# A nanobody at the surface of toxin CcdB

The target is toxin CcdB from an unclassified Endozoicomonas.

Target sequence: MSQFDVCLNTADNADKYPYIVVLQSSLIQFDDQSVVAPLSRSNRYKKALQVCPQTVVDDEEWMLVIPQLAAIPNHFIGKKVASMQEQRSNIISAIDRLFTGIG

Starting nanobody, numbered sequentially along the chain: QVQLQESGGGLVQPGGSLRLSCAASGFTIRNYAMYWVRQAPEKGLEWVSTIMSKSGTTYYKDSVKGRFTVSRDNAKNTLYLQMNSLKPEDAAQYYCARLALNFDTGSYELYRGQGTQVTVSS

The predicted pose of the binder on its target:
């Protein structure tokens, strides 16, 4: 599992959020947990694209909802199905904007 | 009234076998990924196995691969863990669990039962 991997969500809310994205750097180890955020197709997030970068998974458009991040145990992160590594710059900018208002 | 009740633990010699059961009520196990986790004295909870909701694909901790098999009977709403070739390091309280994750609060919770004790001694 690496930063910006798109993985299956194994939690109770997987019907609503089938995919999660690893935000935490693999260089940072904390209590066997990683910070993740969900992918969503909801139109609600189109007004906040500066903190919700877009991607394509299984030929469908998704938004990475950075503000809805959570730390979960690493073993509950499902199998990798894609990567958002190409969107690294956009994701880092979204994280910066969420916490600083600048970016 | 979500409830999980584990059973089937006991005392077994090294190399022996046990079959754990987890009866679920208040929800349909087919709709959720289900887990087996365990806790030995003075240790945190350790993930053992996962069975995915729809696909039924199974995953195992490396140290139990080939020895443990997770399965479910959707008609009985019951999860199982077949444990073969048991080792002293497998001794623990075993729980079946469901992961509740809330992205609005950034929090998670393991819904689990009281557990069932597995003791491995010669």
């Amino acid at each position: 599992m690496s930063q910006f991997d798109v993985c299956l969500n194994t939690a109770d809310n997987a019907d609503k959020y089938p995919y999660i994205v690893v935000l935490q750097s693999s260089l940072i180890q904390f209590d066997d947990q990683s910070v993740v955020a969900p992918l969503s197709r909801s139109n609600r997030y189109k007004k906040a694209l500066q903190v919700c970068p877009q991607t394509v998974v299984d030929d469908e458009e998704w938004m990475l909802v950075i503000p809805q991040l959570a730390a979960i145990p690493n073993h509950f992160i499902g199998k990798k199905v894609a990567s958002m590594q190409e969107q690294r710059s956009n994701i880092i900018s979204a994280i910066d904007r969420l916490f600083t208002g600048i970016g | 009234q979500v409830q999980l009740q584990e059973s089937g633990g006991g005392l077994v010699q090294p190399g022996g076998s046990l079959r754990l059961s987890c009866a679920a009520s208040g929800f349909t196990i087919r709709n959720y990924a289900m887990y087996w986790v365990r806790q030995a004295p003075e240790k945190g909870l350790e993930w053992v196995s996962t069975i995915m909701s729809k696909s039924g694909t199974t995953y195992y901790k490396d140290s139990v691969k080939g020895r443990f098999t997770v399965s479910r009977d959707n008609a009985k709403n019951t999860l199982y863990l077949q444990m073969n070739s048991l080792k002293p390091e497998d001794a623990a309280q075993y729980y079946c669990a469901r992961l509740a994750l809330n992205f609005d609060t950034g929090s998670y919770e393991l819904y689990r039962g009281q557990g069932t004790q597995v003791t491995v001694s010669s």

Every structure and outcome here is a computed prediction, and none has been tested at the bench.

## The CDR loops and the target surface around T10 and I72

The first variant, A33G + Y108D, scores far below the starting design, which remains the template, meaning the best design so far. In the template, A33 of CDR1 rests against target T10, while Y108 of CDR3 covers target I72 and P73 and hydrogen-bonds to Q33. The variant has no reliable placement on the toxin. Losing a methyl group and putting a carboxylate against a nonpolar patch could each be responsible.

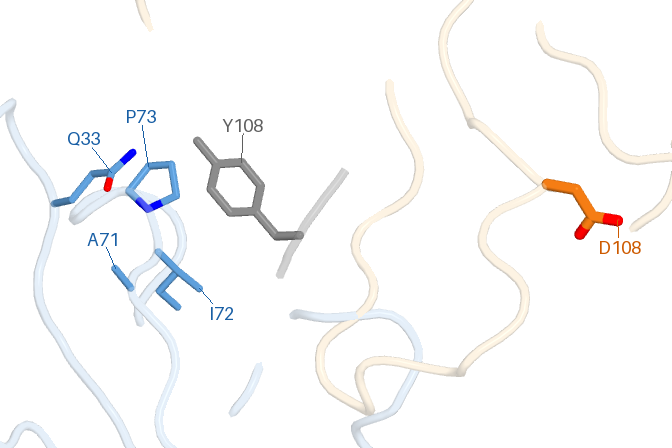
Y108D overlaid on the template's pose near target Q33, I72 and P73, with the old side chain gray, the new one orange and target residues blue. Each close-up shows one of several predicted models, with close polar atoms joined by dashes; a bond that most other predictions lack is treated as absent in the text.

S53A + Y111H scores above the template and takes its place. Neither position, in CDR2 and CDR3 respectively, touches the target consistently before or after. Elsewhere, binder F103 gains contact with target A37, and binder Y108 loses its hydrogen bond to target Q33. These shifts do not clearly explain the gain, and neither replacement can be credited alone.

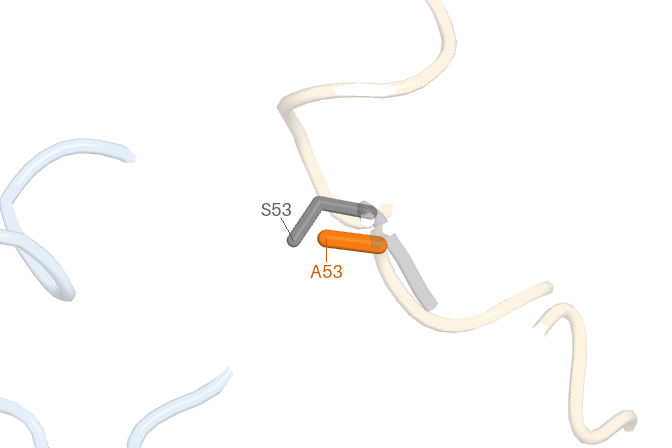
S53A, with no target residue near enough to draw.

With A33Y + L99D, the design falls far below the new template. Binder L99, in CDR3, normally lies against target A11 and F76 while its backbone hydrogen-bonds to that of target D12. Aspartate would remove that nonpolar contact and bring a like charge toward D12, and tyrosine may be too large for the alanine's place beside target T10. These are inferences from the template, since the variant's binding mode is uncertain.

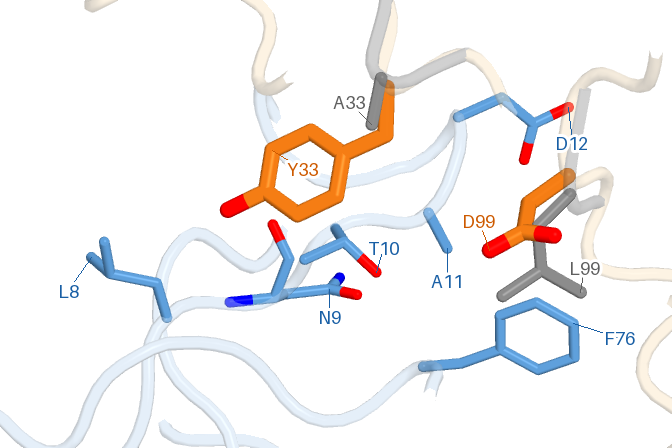
L99D and A33Y overlaid on the template's pose, around target T10, A11, D12 and F76.

## CDR3 and its neighbours, from target A11 to P73

A33S + L101W also scores far below the template. The side chain of binder L101 bridges target A11 and I72, and its backbone hydrogen-bonds to target D12 and N13. No convincing complex emerges for the variant. An indole may overfill the leucine's site, though the hydroxyl added beside target T10 could also contribute.

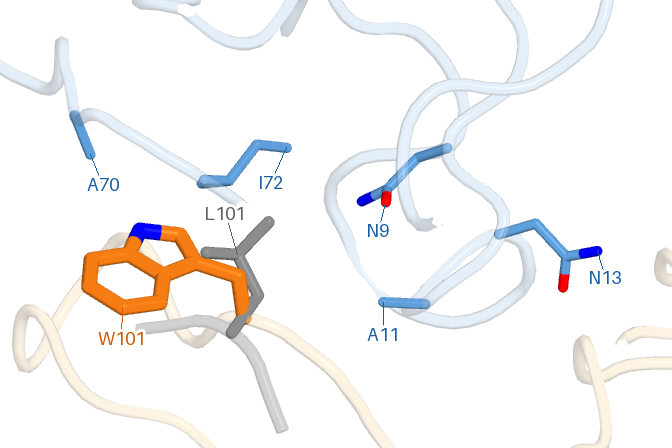
L101W among target A11, N13, A70 and I72.

L101I alone scores about level with the template, so leucine stays. Isoleucine keeps the contacts with target A11 and I72 and the backbone hydrogen bond to N13, although the one to D12 is absent. In this version of the loop, a differently branched side chain of the same size appears acceptable.

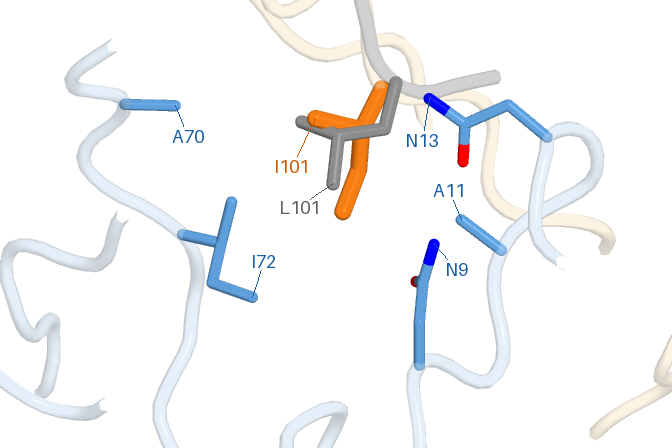
L101I beside target A11, N13 and I72.

The pair R98H + F103Y lands far below the template. Binder R98 forms a salt bridge with target D12, and binder F103 sits in a pocket lined by target Y17, I20, A37, P38, Q68 and A70. The variant cannot be positioned with confidence. Histidine is shorter than arginine and mostly neutral, while tyrosine would carry a hydroxyl into largely nonpolar surroundings, so either could be costly.

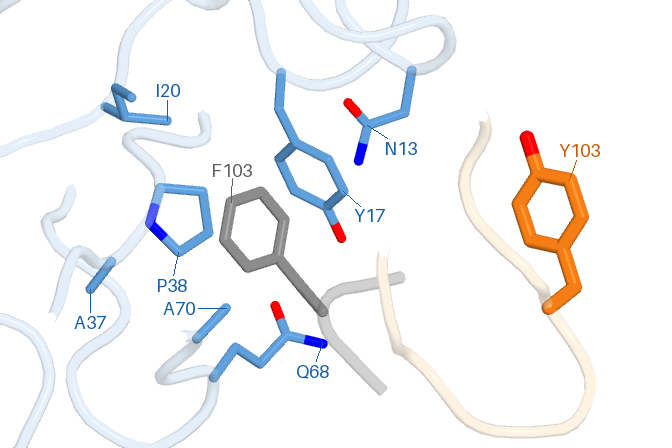
F103Y overlaid on the template's pose, among target Y17, I20, A37, P38, Q68 and A70.

Y32R + F103Y + L110M likewise scores far below the template, with no dependable pose. It replaces the CDR1 ring that lies against target D12, the pocket phenylalanine, and the CDR3 leucine that meets target F76. Because F103Y is shared with the previous variant, the buried hydroxyl becomes more suspect, but neither variant isolates it.

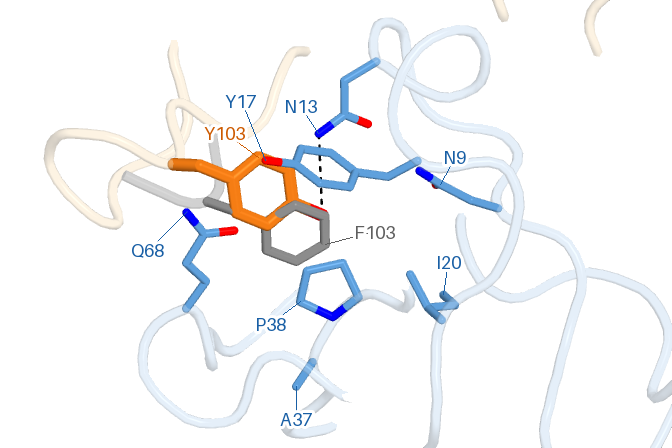
F103Y with target N13, Y17, I20, P38 and Q68.

Y35R + Y108F comes out far below the template. Binder Y35, in CDR1, hydrogen-bonds to target T10 and leans its ring against target F76, where arginine would put a flexible, charged chain. Phenylalanine at binder position 108 should still be able to cover target I72 and P73. Chemistry therefore points toward Y35R, but the replacements come together and the predicted complex is too uncertain to inspect.

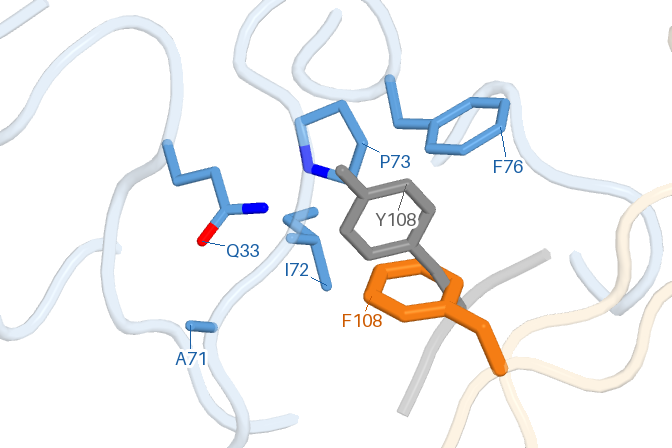
Y108F near target Q33, I72, P73 and F76.

## CDR3 alongside target D12

A100G scores above the template and is carried forward. Binder residue 100 only grazes target D12, whether it is alanine or glycine, so the contacts do not explain the gain. It sits between binder L99 and L101, which both make backbone hydrogen bonds to the target, and glycine may let that stretch settle more comfortably in this particular template.

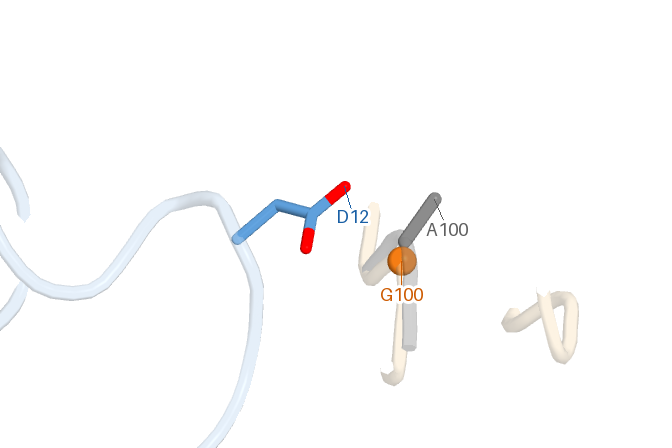
A100G next to target D12.

The double reversion G100A + H111Y scores below the template, which keeps G100 and H111. Alanine brushes target D12 much as glycine does, while tyrosine loses the histidine's marginal contact with that residue. The result agrees with the preceding gain from glycine, but it does not establish whether binder position 111 matters independently.

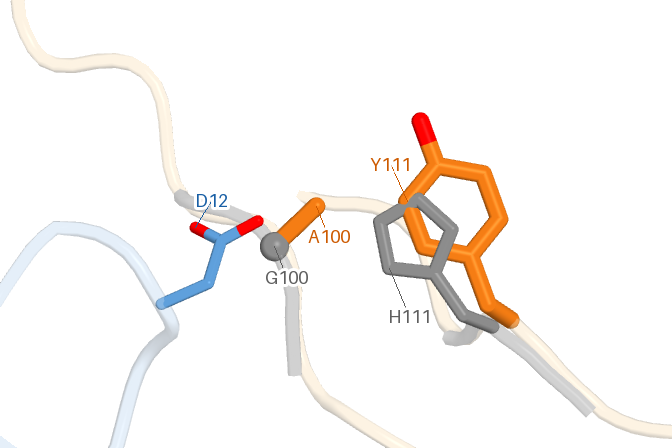
G100A and H111Y with target D12.

L101I, now made beside G100, scores far below the template. Leucine still spans target A11 and I72 and makes its backbone hydrogen bond to N13, but the isoleucine variant has no well-defined pose. The same replacement is neutral beside A100, so its effect depends on that neighbour. Perhaps the glycine-containing loop is less able to accommodate a side chain that branches close to the backbone.

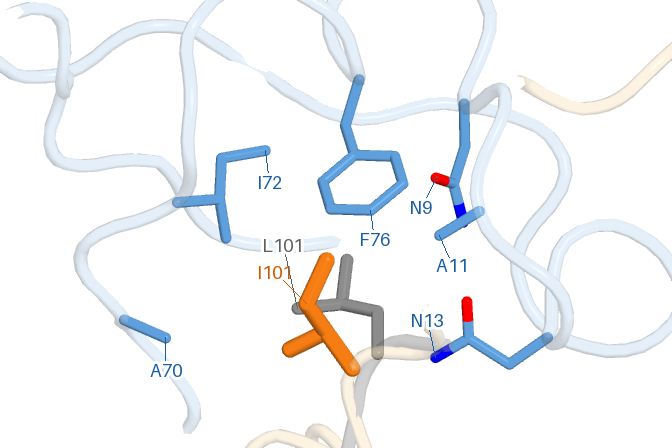
L101I among target A11, N13, I72 and F76.

## CDR2 near target T10 and K79

M52E lifts the design above the template, and the glutamate is kept. The binder's methionine lies against target T10, whereas glutamate gives up that contact and just reaches target K79. Binder F103 also loses a contact with target V36. A charged side chain may suit this edge of the interface, with a lysine nearby, but the approach is too slight to call a salt bridge.

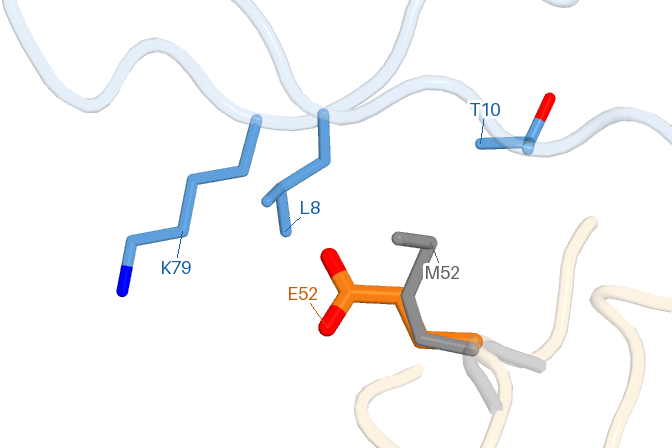
M52E near target L8, T10 and K79.

## The middle of CDR3

On the E52 template, G100A scores about the same as glycine and is not adopted. Either residue makes only glancing contact with target D12. Glycine's earlier advantage thus depends on the rest of the binder, for reasons the contacts do not reveal.

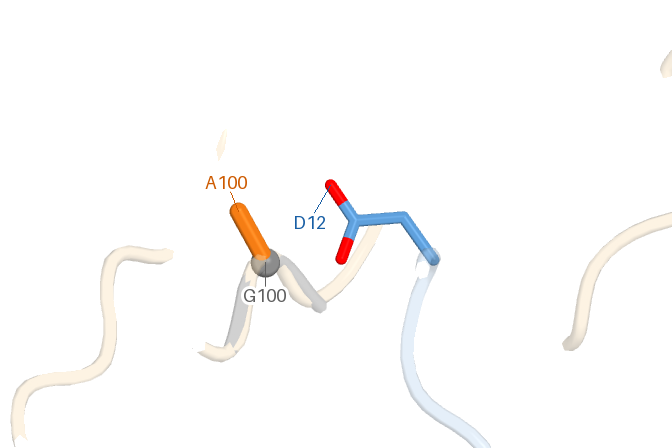
G100A beside target D12.

Repeating L101I on this template gives a variant that scores far below it. Leucine fits between target A11 and I72, with backbone hydrogen bonds to D12 and N13, and isoleucine again yields no trustworthy arrangement. Binder G100 is still present, consistent with the idea that this form of the loop is sensitive to where the side chain branches.

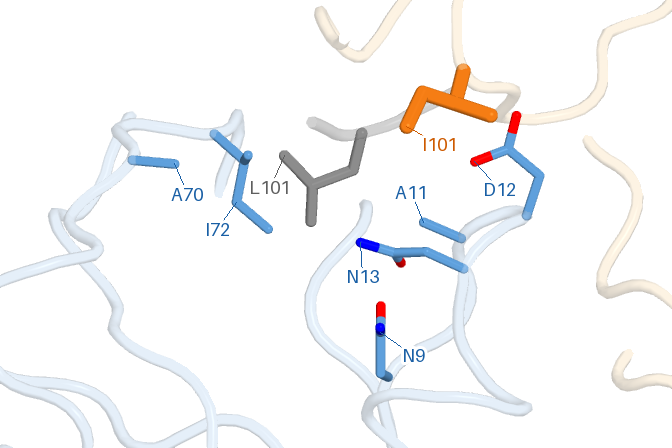
L101I overlaid on the template's pose, near target A11, D12, N13 and I72.

## The target's H75–F76 helix and the pocket by Q68

Y35N + L99N scores far below the template. There, binder Y35 contacts target F76 and hydrogen-bonds to T10, while binder L99 meets target A11 and pairs its backbone with that of D12. The variant's position on the toxin is unresolved. Asparagines can make hydrogen bonds, but they probably offer too little nonpolar surface for this patch.

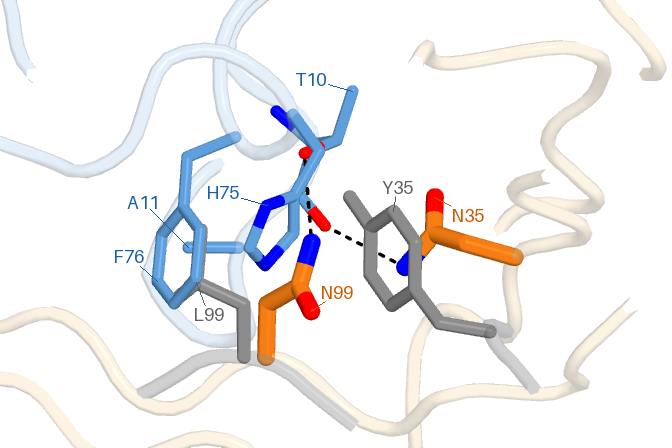
L99N and Y35N with target T10, A11, H75 and F76.

The single replacement F103W drops the design far below the template. Phenylalanine occupies the pocket formed by target Y17, I20, A37, P38, Q68 and A70, and with tryptophan no credible complex is predicted. Here the effect belongs to one position. A snug, mostly nonpolar pocket with little room beyond a phenyl ring would account for this result and fit both variants containing F103Y.

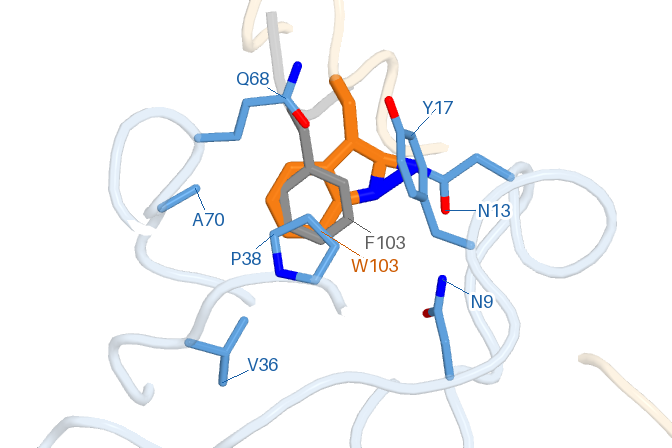
F103W among target Y17, V36, P38, Q68 and A70.

T50L + D104R, too, scores far below the template, and its pose is uncertain. Binder T50, in CDR2, only skims target H75, and binder D104, in CDR3, hydrogen-bonds to target Q68. Leucine might crowd the histidine, while arginine reverses the charge and greatly lengthens the side chain that meets the glutamine. The two effects cannot be separated.

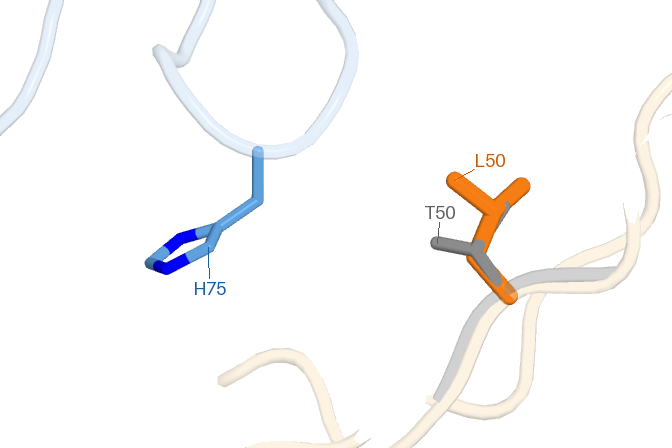
T50L overlaid on the template's pose beside target H75.

Y35F + L99V + G100I scores above the template, and all three replacements are kept. Binder F35 gives up the hydrogen bond to target T10 but lies against both T10 and F76. Binder V99 touches target A11 and F76 and preserves the backbone hydrogen bond with D12, while binder I100 makes a real contact with D12 where glycine hardly reached it. Meanwhile, binder R98 loses its salt bridge to target D12, and binder Y108 loses its hydrogen bond to target Q33, which had reappeared in the template. Closer packing plausibly outweighs these polar losses, although no single replacement can take the credit.

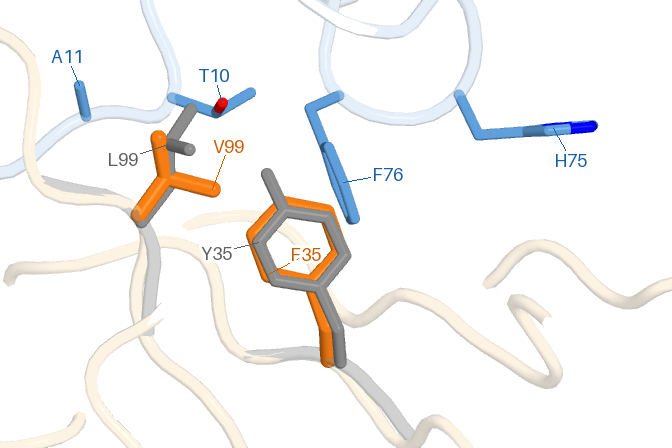
L99V and Y35F with target T10, A11, H75 and F76.

## The interface as a whole

That last variant is the best design overall. It carries Y35F + M52E + S53A + L99V + A100I + Y111H relative to the starting nanobody and scores far above it, with moderate confidence in the predicted interface.

Final sequence: QVQLQESGGGLVQPGGSLRLSCAASGFTIRNYAMFWVRQAPEKGLEWVSTIEAKSGTTYYKDSVKGRFTVSRDNAKNTLYLQMNSLKPEDAAQYYCARVILNFDTGSYELHRGQGTQVTVSS

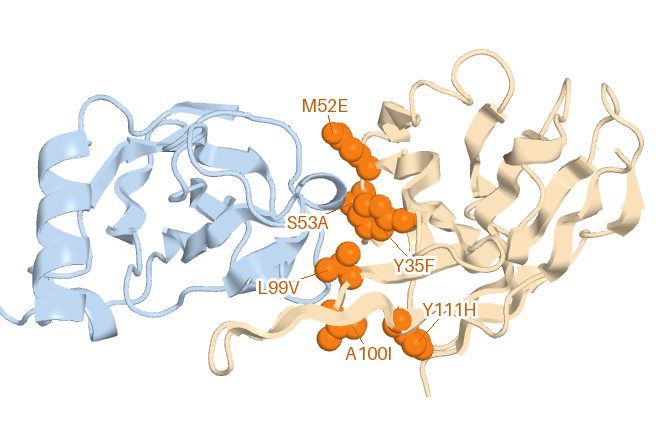
The whole final complex, with the target pale blue, the binder pale orange and side chains that differ from the start as orange spheres.

The predictions favor a binder that meets CcdB mainly through closely fitted nonpolar side chains in CDR3. The clearest preferences are phenylalanine at binder position 103, in the pocket around target Y17, I20 and P38, and leucine at 101, between target A11 and I72. Backbone hydrogen bonds from binder residues 99 and 101 hold the loop along target D12 and N13.

Around target T10, A11 and F76, the favored combination is an aromatic ring at binder position 35 and an aliphatic residue at 99, with isoleucine at 100 reaching target D12. Glutamate is preferred to methionine at binder position 52, near target K79. The best design also retains binder Y32 against target D12, A33 against T10, framework W47 against H75, D104 against Q68, Y108 against I72 and P73, and L110 against F76, though none of these is tested alone.

The predictions argue against tryptophan at binder position 103, and against isoleucine at 101 when glycine precedes it. More tentatively, because the replacements come in combinations, they disfavor tyrosine at 103, departures from alanine at 33, and charged or small polar side chains at 35, 99 and 108. They tolerate losing the salt bridge to target D12 and the hydrogen bonds to T10 and Q33 in a design that keeps its nonpolar fit and backbone pairing.